# Varying an antibody against MtrB

The target is transcription attenuation protein MtrB from Bacillus subtilis: MNQKHSSDFVVIKAVEDGVNVIGLTRGTDTKFHHSEKLDKGEVIIAQFTEHTSAIKVRGEALIQTAYGEMKSEKK

Our starting antibody Fv, numbered sequentially along each chain: VH: EVQLVQSGAEVKKPGESLKISCKGSGYTFTGDYIAWVRQMPGKGLEWMGMITIEVGLARYSPSFQGQVTISADKSITTAYLQWSSLKASDTAMYYCARVPPDNIYLVDYWGQGTLVTVSS VL: DIVMTQTPLSSPVTLGQPASISCRSSQSLLDMIDDNLLSWLQQRPGQPPRLLIYKASNRFSGVPDRFSGSGAGTDFTLKISRVEAEDVGVYYCMQTYKHPRTFGGGTKVEIK

This is the structural model for those sequences.
């Protein structure tokens, strides 16, 4: 039997070169799982998963969430 | 069992259009990425791009941007690779592979490949 | 784009003996969270590729322990401790550090 469900995600557009998007688990100790480097104008989907409870963005990007748009700051 | 099943081999002429498919089964396809990889005859592997099935946002390697279209139909858990006008240099084996969102470094399931032959 | 260079192009090896494949990247693959983002794939004759190693040294599920990956920065190695007949094929390194993902040119492992 297959179970299907939508993933929670945000859409991230880099506004400058060298933006890092980091998937991590928050808790007693932060646990980093993966990262991806974006250059200006690149757009990705960053997904929340069992192991990725938070998404950290280093560098200037536009971030679309279910609750609205936000902008991250330069390092 | 998790599987990616690709459409069958194609023999085409230059200038014709083509759309090949990669259908996933045995798992949730919602958050997965599907990547397309080209292998020209006797040559190595080339990453063409990938797509998030749920959103339909494709990300292309620069040499393939504008040369192909990567798309998806989430209702039938299928990703597509298509050309509006084939060239002889498009003759190659095309593979699809799954990239899980929980570990984006994996290409954990692969389709069997679709051989595309373009000749005049 | 990050250029990936593999050596040797061909690696004929006696059955049961070790094989070693080198991959060199045009820039460091060490990311901000201290992972080296280099994968190794195997392609047996007539088959699709399959993943062997990710993050330089992590063996993917179901991959025999005779396969091991090592290296950091720009220099990486895949080792097969004792080559078996089913290990014949072409091996590719692939970087997952920066878009677009890129492959090395491949190394053919063959018995002889």
């Amino acid at each position: 039997m297959n179970q299907k469900h939508s993933s929670d995600f945000v859409v991230i557009k880099a506004v400058e070169d060298g933006v890092n998007v980091i998937g991590l688990t928050r808790g007693t100790d932060t646990k980093f799982h993966h990262s991806e480097k974006l250059d200006k104008g690149e757009v990705i989907i960053a997904q929340f998963t069992e192991h990725t409870s938070a998404i950290k963005v280093r560098g200037e990007a536009l971030i679309q969430t279910a609750y609205g748009e936000m902008k991250s700051e330069k390092k | 069992e998790v599987q990616l099943v690709q459409s069958g081999a194609e023999v085409k002429k230059p200038g014709e259009s083509l759309k090949i498919s990669c259908k996933g089964s045995g798992y949730t396809f919602t958050g997965d990425y599907i990547a397309w990889v080209r292998q020209m005859p006797g040559k190595g592997l080339e990453w063409m791009g990938m797509i998030t099935i749920e959103v339909g946002l494709a990300r292309y390697s620069p040499s393939f941007q504008g040369q192909v279209t990567i798309s998806a139909d989430k209702s039938i858990t299928t990703a597509y690779l298509q050309w509006s006008s084939l060239k002889a240099s498009d003759t190659a084996m095309y593979y699809c592979a799954r990239v899980p969102p929980d570990n984006i470094y994996l290409v954990d399931y692969w389709g069997q490949g679709t051989l595309v032959t373009v000749s005049s | 784009d990050i250029v990936m260079t593999q050596t040797p192009l061909s690696s004929p090896v006696t059955l049961g003996q070790p094989a070693s494949i080198s991959c060199r990247s045009s820039q460091s693959l060490l990311d901000m969270i201290d992972d080296n983002l280099l994968s190794w794939l195997q392609q047996r004759p007539g088959q699709p590729p399959r993943l062997l190693i990710y993050k330089a040294s992590n063996r993917f599920s179901g991959v025999p322990d005779r396969f091991s990956g090592s290296g950091a920065g720009t220099d990486f190695t895949l080792k097969i401790s004792r080559v078996e007949a089913e290990d014949v094929g072409v091996y590719y390194c692939m970087q997952t550090y920066k878009h677009p993902r890129t492959f090395g040119g491949g190394t053919k492992v063959e018995i002889k």

The structures and binding effects we discuss, however plausible, are computed rather than measured.

## The heavy and light loops around the target's strands

We begin with heavy D32S, at a CDR-H1 position with no steady target contact. This variant scores below the start. The serine only grazes target Q47, and neighbouring heavy G31 loses its backbone hydrogen bond to that residue, so the cost may be indirect.

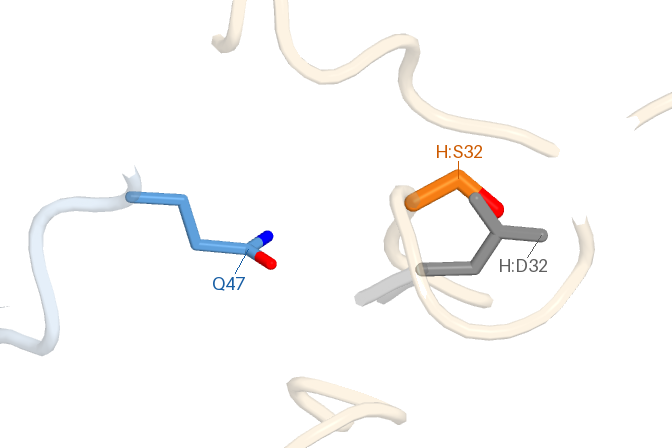
Heavy D32S near target Q47, with the old side chain gray, the new one orange and the target blue. The close-ups each come from a single predicted structure, whose polar contacts are dashed; only those that persist from model to model count as bonds in the text.

Next comes heavy D32S+E54K with light M32E. Heavy D32 has no steady partner, heavy E54 brushes target S6, and light M32 rests against target N20 and R58. The combination is predicted to boost binding and becomes the running best. Heavy K54 lies against target D8 and F9, forming a salt bridge with D8, while light E32 forms another with target R58. Matching charges is a plausible reason, though we cannot credit one substitution.

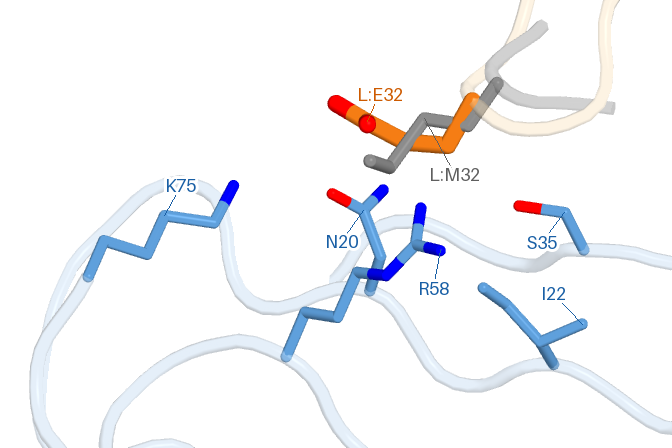
Light M32E among target N20, I22, R58 and K75.

Light L37G removes a leucine that skims target S35. It is predicted to be harmful. Glycine makes no steady contact, and light K55 loses its hydrogen bond to the target H33 backbone. Perhaps the leucine braces the surrounding loops.

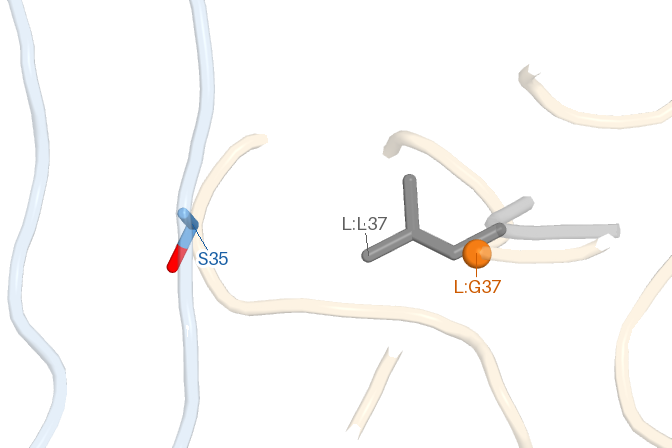
Light L37G beside target S35.

## The target strand around H34 and K37

Now consider light Y97D, where the CDR-L3 tyrosine lies against target K37. The variant scores far below the running best. No reliable bound arrangement emerges, so we have no new contacts to read. An acid beside a lysine sounds attractive, but it may not replace a broad packing surface.

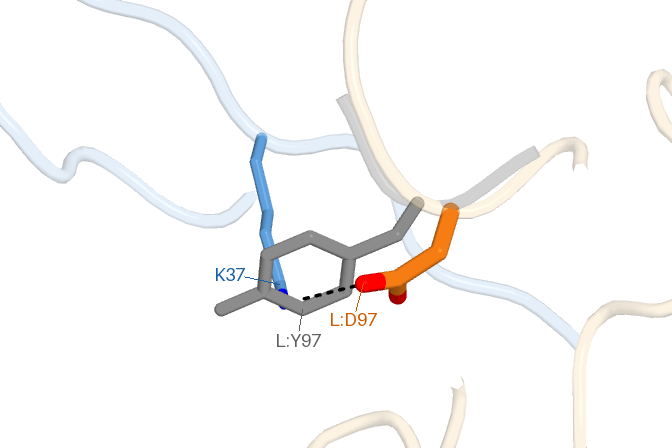
Light Y97D beside target K37.

Heavy Y105N changes a CDR-H3 residue that leans on target H34 and hydrogen-bonds to the S35 backbone. It is predicted to be slightly helpful, and we carry it forward. Asparagine keeps both interactions, suggesting that the ring is dispensable. Elsewhere, light Y97 gains a backbone-to-backbone hydrogen bond with target K37, which may contribute.

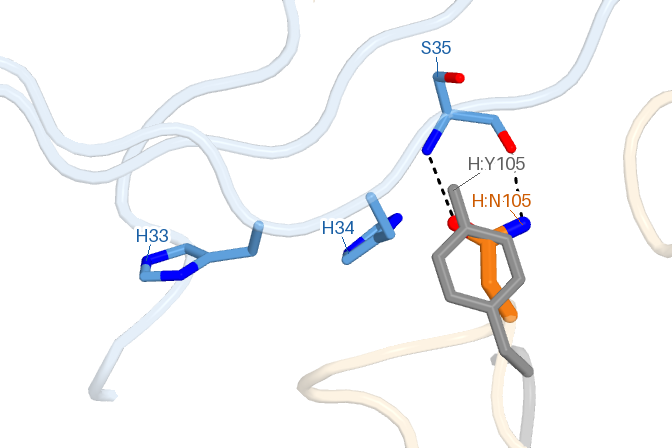
Heavy Y105N with target H33, H34 and S35.

In light Q27K+K98N, we replace a glutamine that grazes target K37 and a lysine that touches K37 and pairs with target D39. The pair is predicted to diminish binding greatly. Light K27 brings positive charge close to target K37, while light N98 gives up the salt bridge. Either could explain the drop.

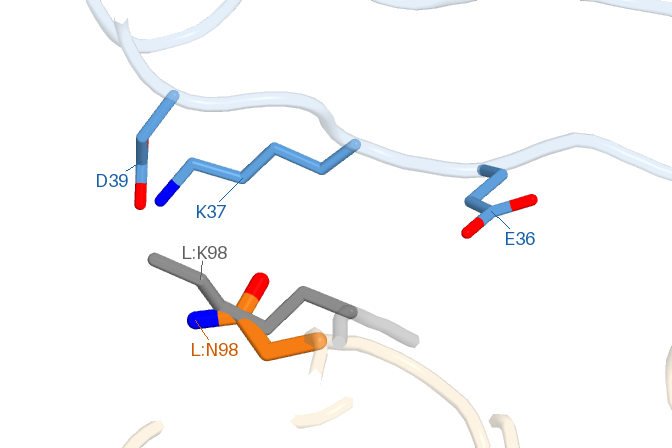
Light K98N with target E36, K37 and D39.

What about light I33M+K55T? The isoleucine nestles against target I22, F32 and H34, and the lysine hydrogen-bonds to the target H33 backbone. This scores below the running best. Methionine keeps target I22 but trades F32 and H34 for H33, and threonine has no steady partner. Both altered packing and the lost bond may matter.

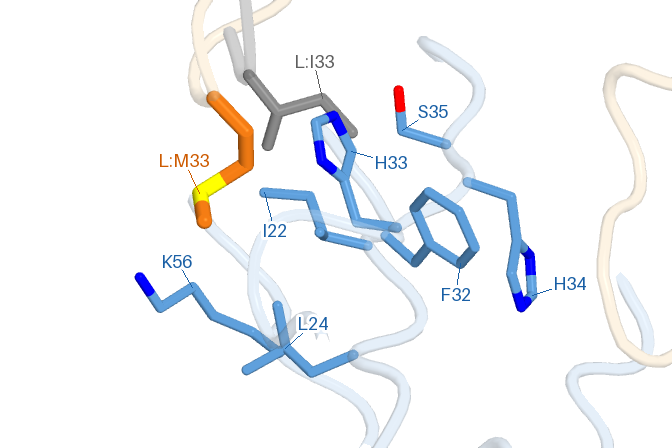
Light I33M among target I22, F32, H33 and H34.

We turn to heavy N105F with light D31Q+K98D. Heavy N105 contacts target H34 and S35, light D31 hydrogen-bonds to S35, and light K98 pairs with target D39. Together they are predicted to be very harmful. The complex cannot be modelled with confidence, so repulsion between light D98 and target D39 is only a guess.

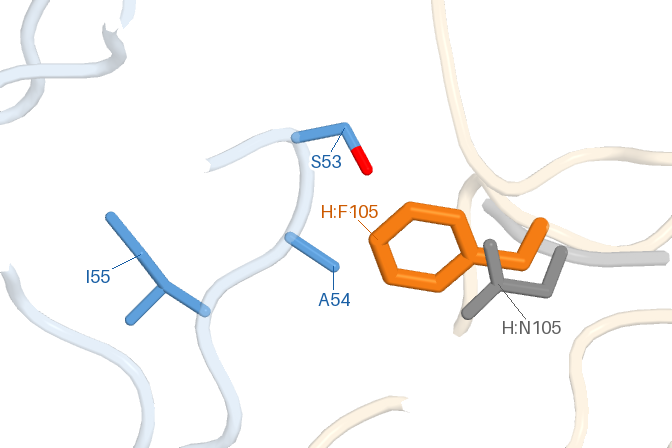
Heavy N105F with target S53, A54 and I55, the old binder laid onto the new pose.

## CDR-H3 and the light-chain loops

Take heavy P100S with light E32M. The proline has no steady contact, while the glutamate hydrogen-bonds to target N20 and pairs with R58 and K75. The variant is predicted to be harmless but no gain, so the running best stays. Serine finds no partner, and methionine settles against target N20 and R58. Packing may therefore serve about as well as charge here.

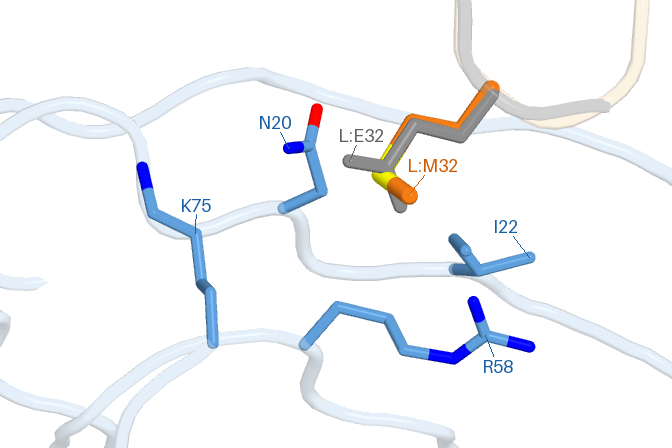
Light E32M among target N20, I22, R58 and K75.

Heavy I104R with light Y97D alters residues that rest on target H34 and K37, respectively. It scores far below the running best. Yet the arginine forms a salt bridge with target E36, and the aspartate forms one with K37. Packing is lost at target K37, F9, I45 and T49, and the new charge pairs apparently fail to compensate.

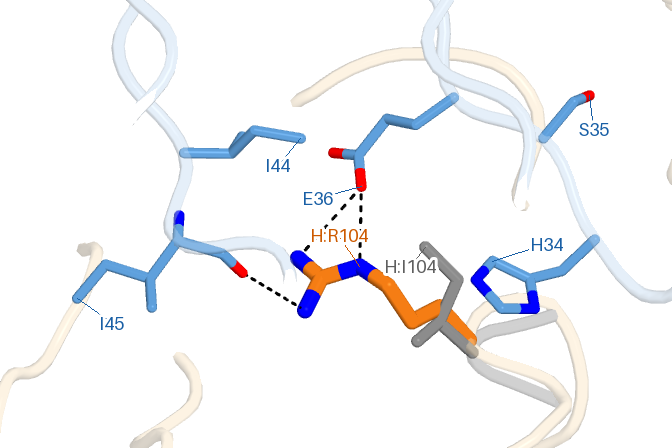
Heavy I104R with target H34, E36 and I45.

Light Q27Y+Y97M centres on target K37, which the glutamine brushes and the tyrosine holds through packing and a backbone hydrogen bond. This variant scores above the running best and replaces it. Light Y27 now lies along target K37 and hydrogen-bonds to it, while light M97 preserves the backbone bond. The packing role seems to pass between loops, though neither substitution is tested alone.

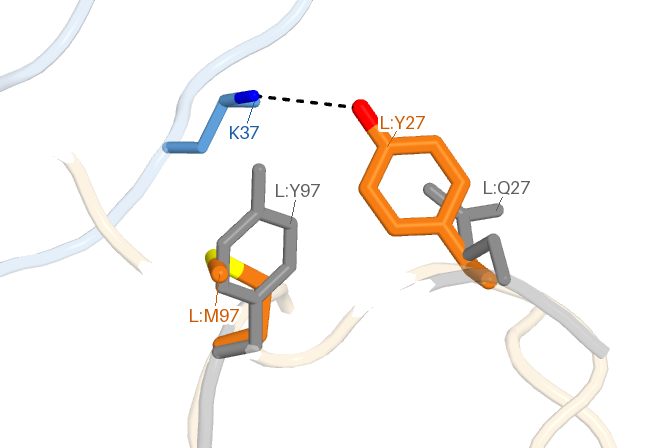
Light Q27Y+Y97M around target K37.

Now we try heavy D102N with light Y27Q+E32V. Heavy D102 hydrogen-bonds to target T49, H51 and T52, light Y27 holds target K37, and light E32 engages target N20 and R58. These substitutions are predicted to diminish binding. Asparagine makes only glancing contacts, glutamine lets go of K37, and valine touches target N20 and I22 without a salt bridge. Any of these losses could be responsible.

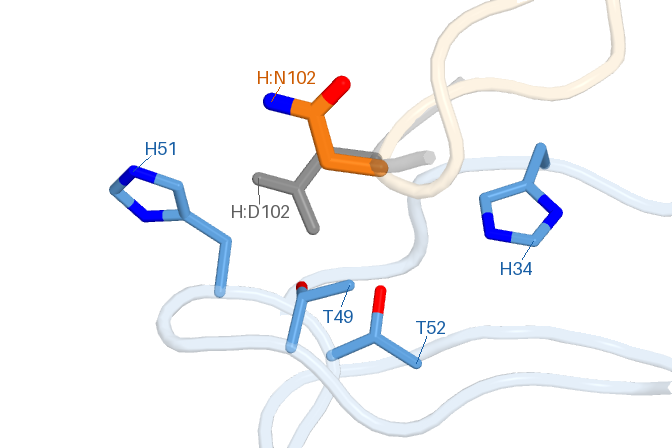
Heavy D102N with target H34, T49, H51 and T52.

Heavy P101Y+D102N+N103H rewrites a stretch of CDR-H3. The proline sits against target T49, the aspartate bonds to that same target loop, and the asparagine skims target H33 and H34. The result scores far below the running best. Without a trustworthy pose, we can only suspect a changed loop shape and lost hydrogen bonds.

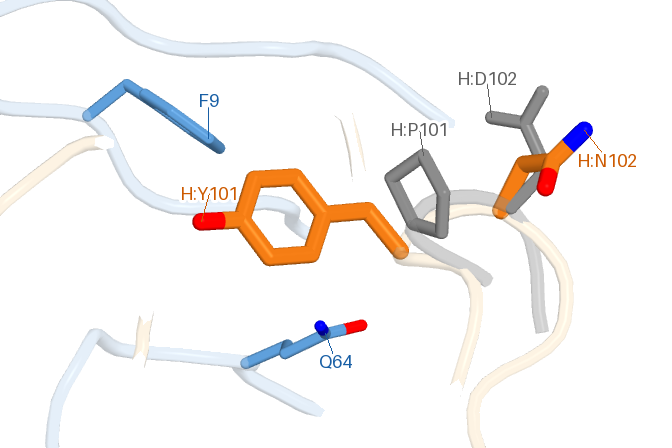
Heavy P101Y+D102N with target F9 and Q64, the old binder laid onto the new pose.

## Around target I45, E42 and the rim

Consider heavy T52K+V55Y with light H99K. Both heavy residues press on target I45, the valine also meets target F9, and the histidine grazes target E36 and E42. This set is predicted to diminish binding sharply. Its placement is too uncertain to interpret, although the larger heavy-chain residues might crowd the hydrophobic patch.

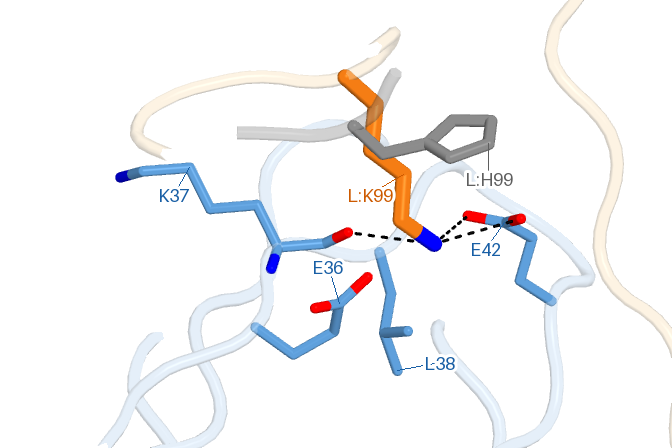
Light H99K with target E36, K37, L38 and E42, the old binder laid onto the new pose.

Light H99T changes only that histidine at the edge of target E36 and E42. It is predicted to be harmful. Threonine gains a hydrogen bond to E36, but heavy R59 loses its salt bridge to E42, possibly a poor exchange.

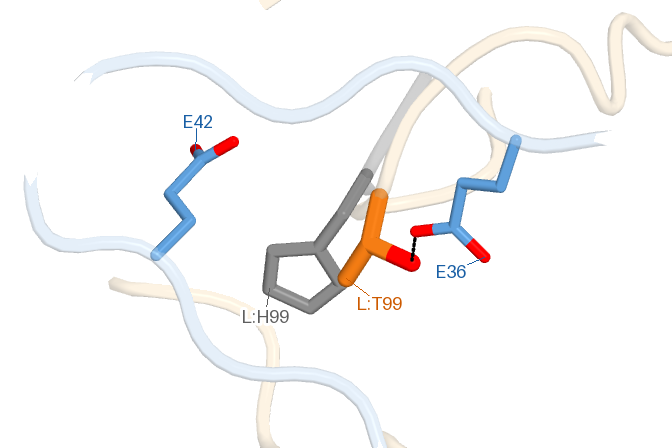
Light H99T with target E36 and E42.

Heavy T30H changes a CDR-H1 residue that has no steady target partner. It scores about level with the running best and is not kept. Histidine makes no lasting contact either, which probably explains the indifference.

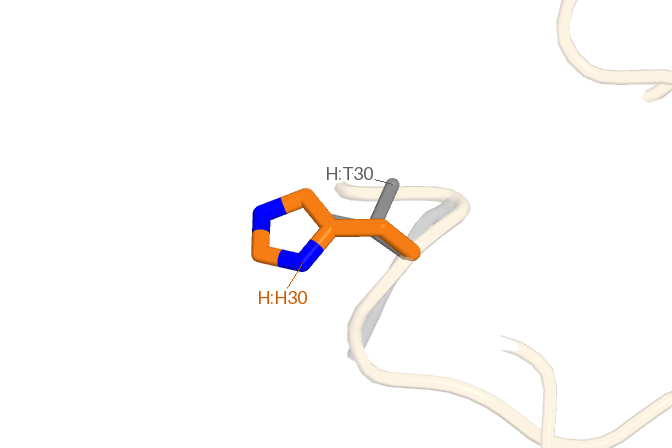
Heavy T30H, with no target residue close enough to draw.

## The whole interface

The best design overall carries heavy D32S+E54K+Y105N and light Q27Y+M32E+Y97M. It scores far above the start, with a confidently modelled interface.

Its sequence: VH: EVQLVQSGAEVKKPGESLKISCKGSGYTFTGSYIAWVRQMPGKGLEWMGMITIKVGLARYSPSFQGQVTISADKSITTAYLQWSSLKASDTAMYYCARVPPDNINLVDYWGQGTLVTVSS VL: DIVMTQTPLSSPVTLGQPASISCRSSYSLLDEIDDNLLSWLQQRPGQPPRLLIYKASNRFSGVPDRFSGSGAGTDFTLKISRVEAEDVGVYYCMQTMKHPRTFGGGTKVEIK

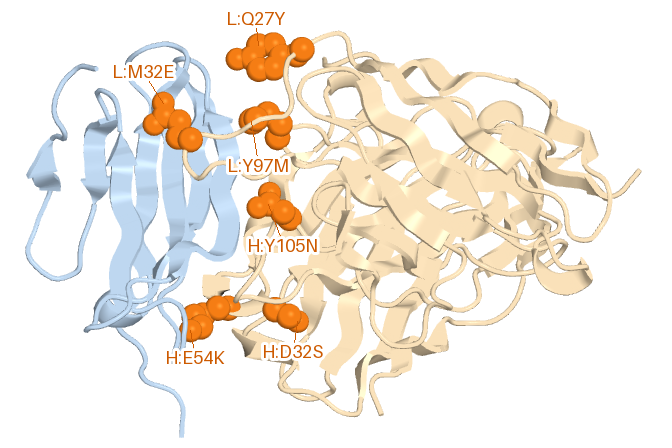
The whole final complex, with the target pale blue, the binder pale orange and side chains that differ from the start as orange spheres.

So what does MtrB want from a binder? The predictions favor compact packing residues: heavy T52, V55 and L57 around target I45, and light I33 against target I22, F32 and H34. They also favor an aromatic partner for target K37, here light Y27, alongside the backbone bond from light M97.

Charges are best matched locally: heavy R59 with target E36 and E42, light R101 with E36, and light K98 with target D39. Light E32 pairs with target R58, though methionine appears acceptable. Lysine at heavy 54 may suit target D8, but that bridge is not among the final design's main contacts. Short polar side chains supply hydrogen bonds, from heavy D102 to target T49, H51 and T52, and from heavy N105 and light D31 to target S35.

The predictions argue against aspartate at light 97, glycine at light 37 and threonine at light 99. Less directly, the combined substitutions warn against like charges near target K37 or D39, bulk near I45, and giving up packing merely to add a salt bridge.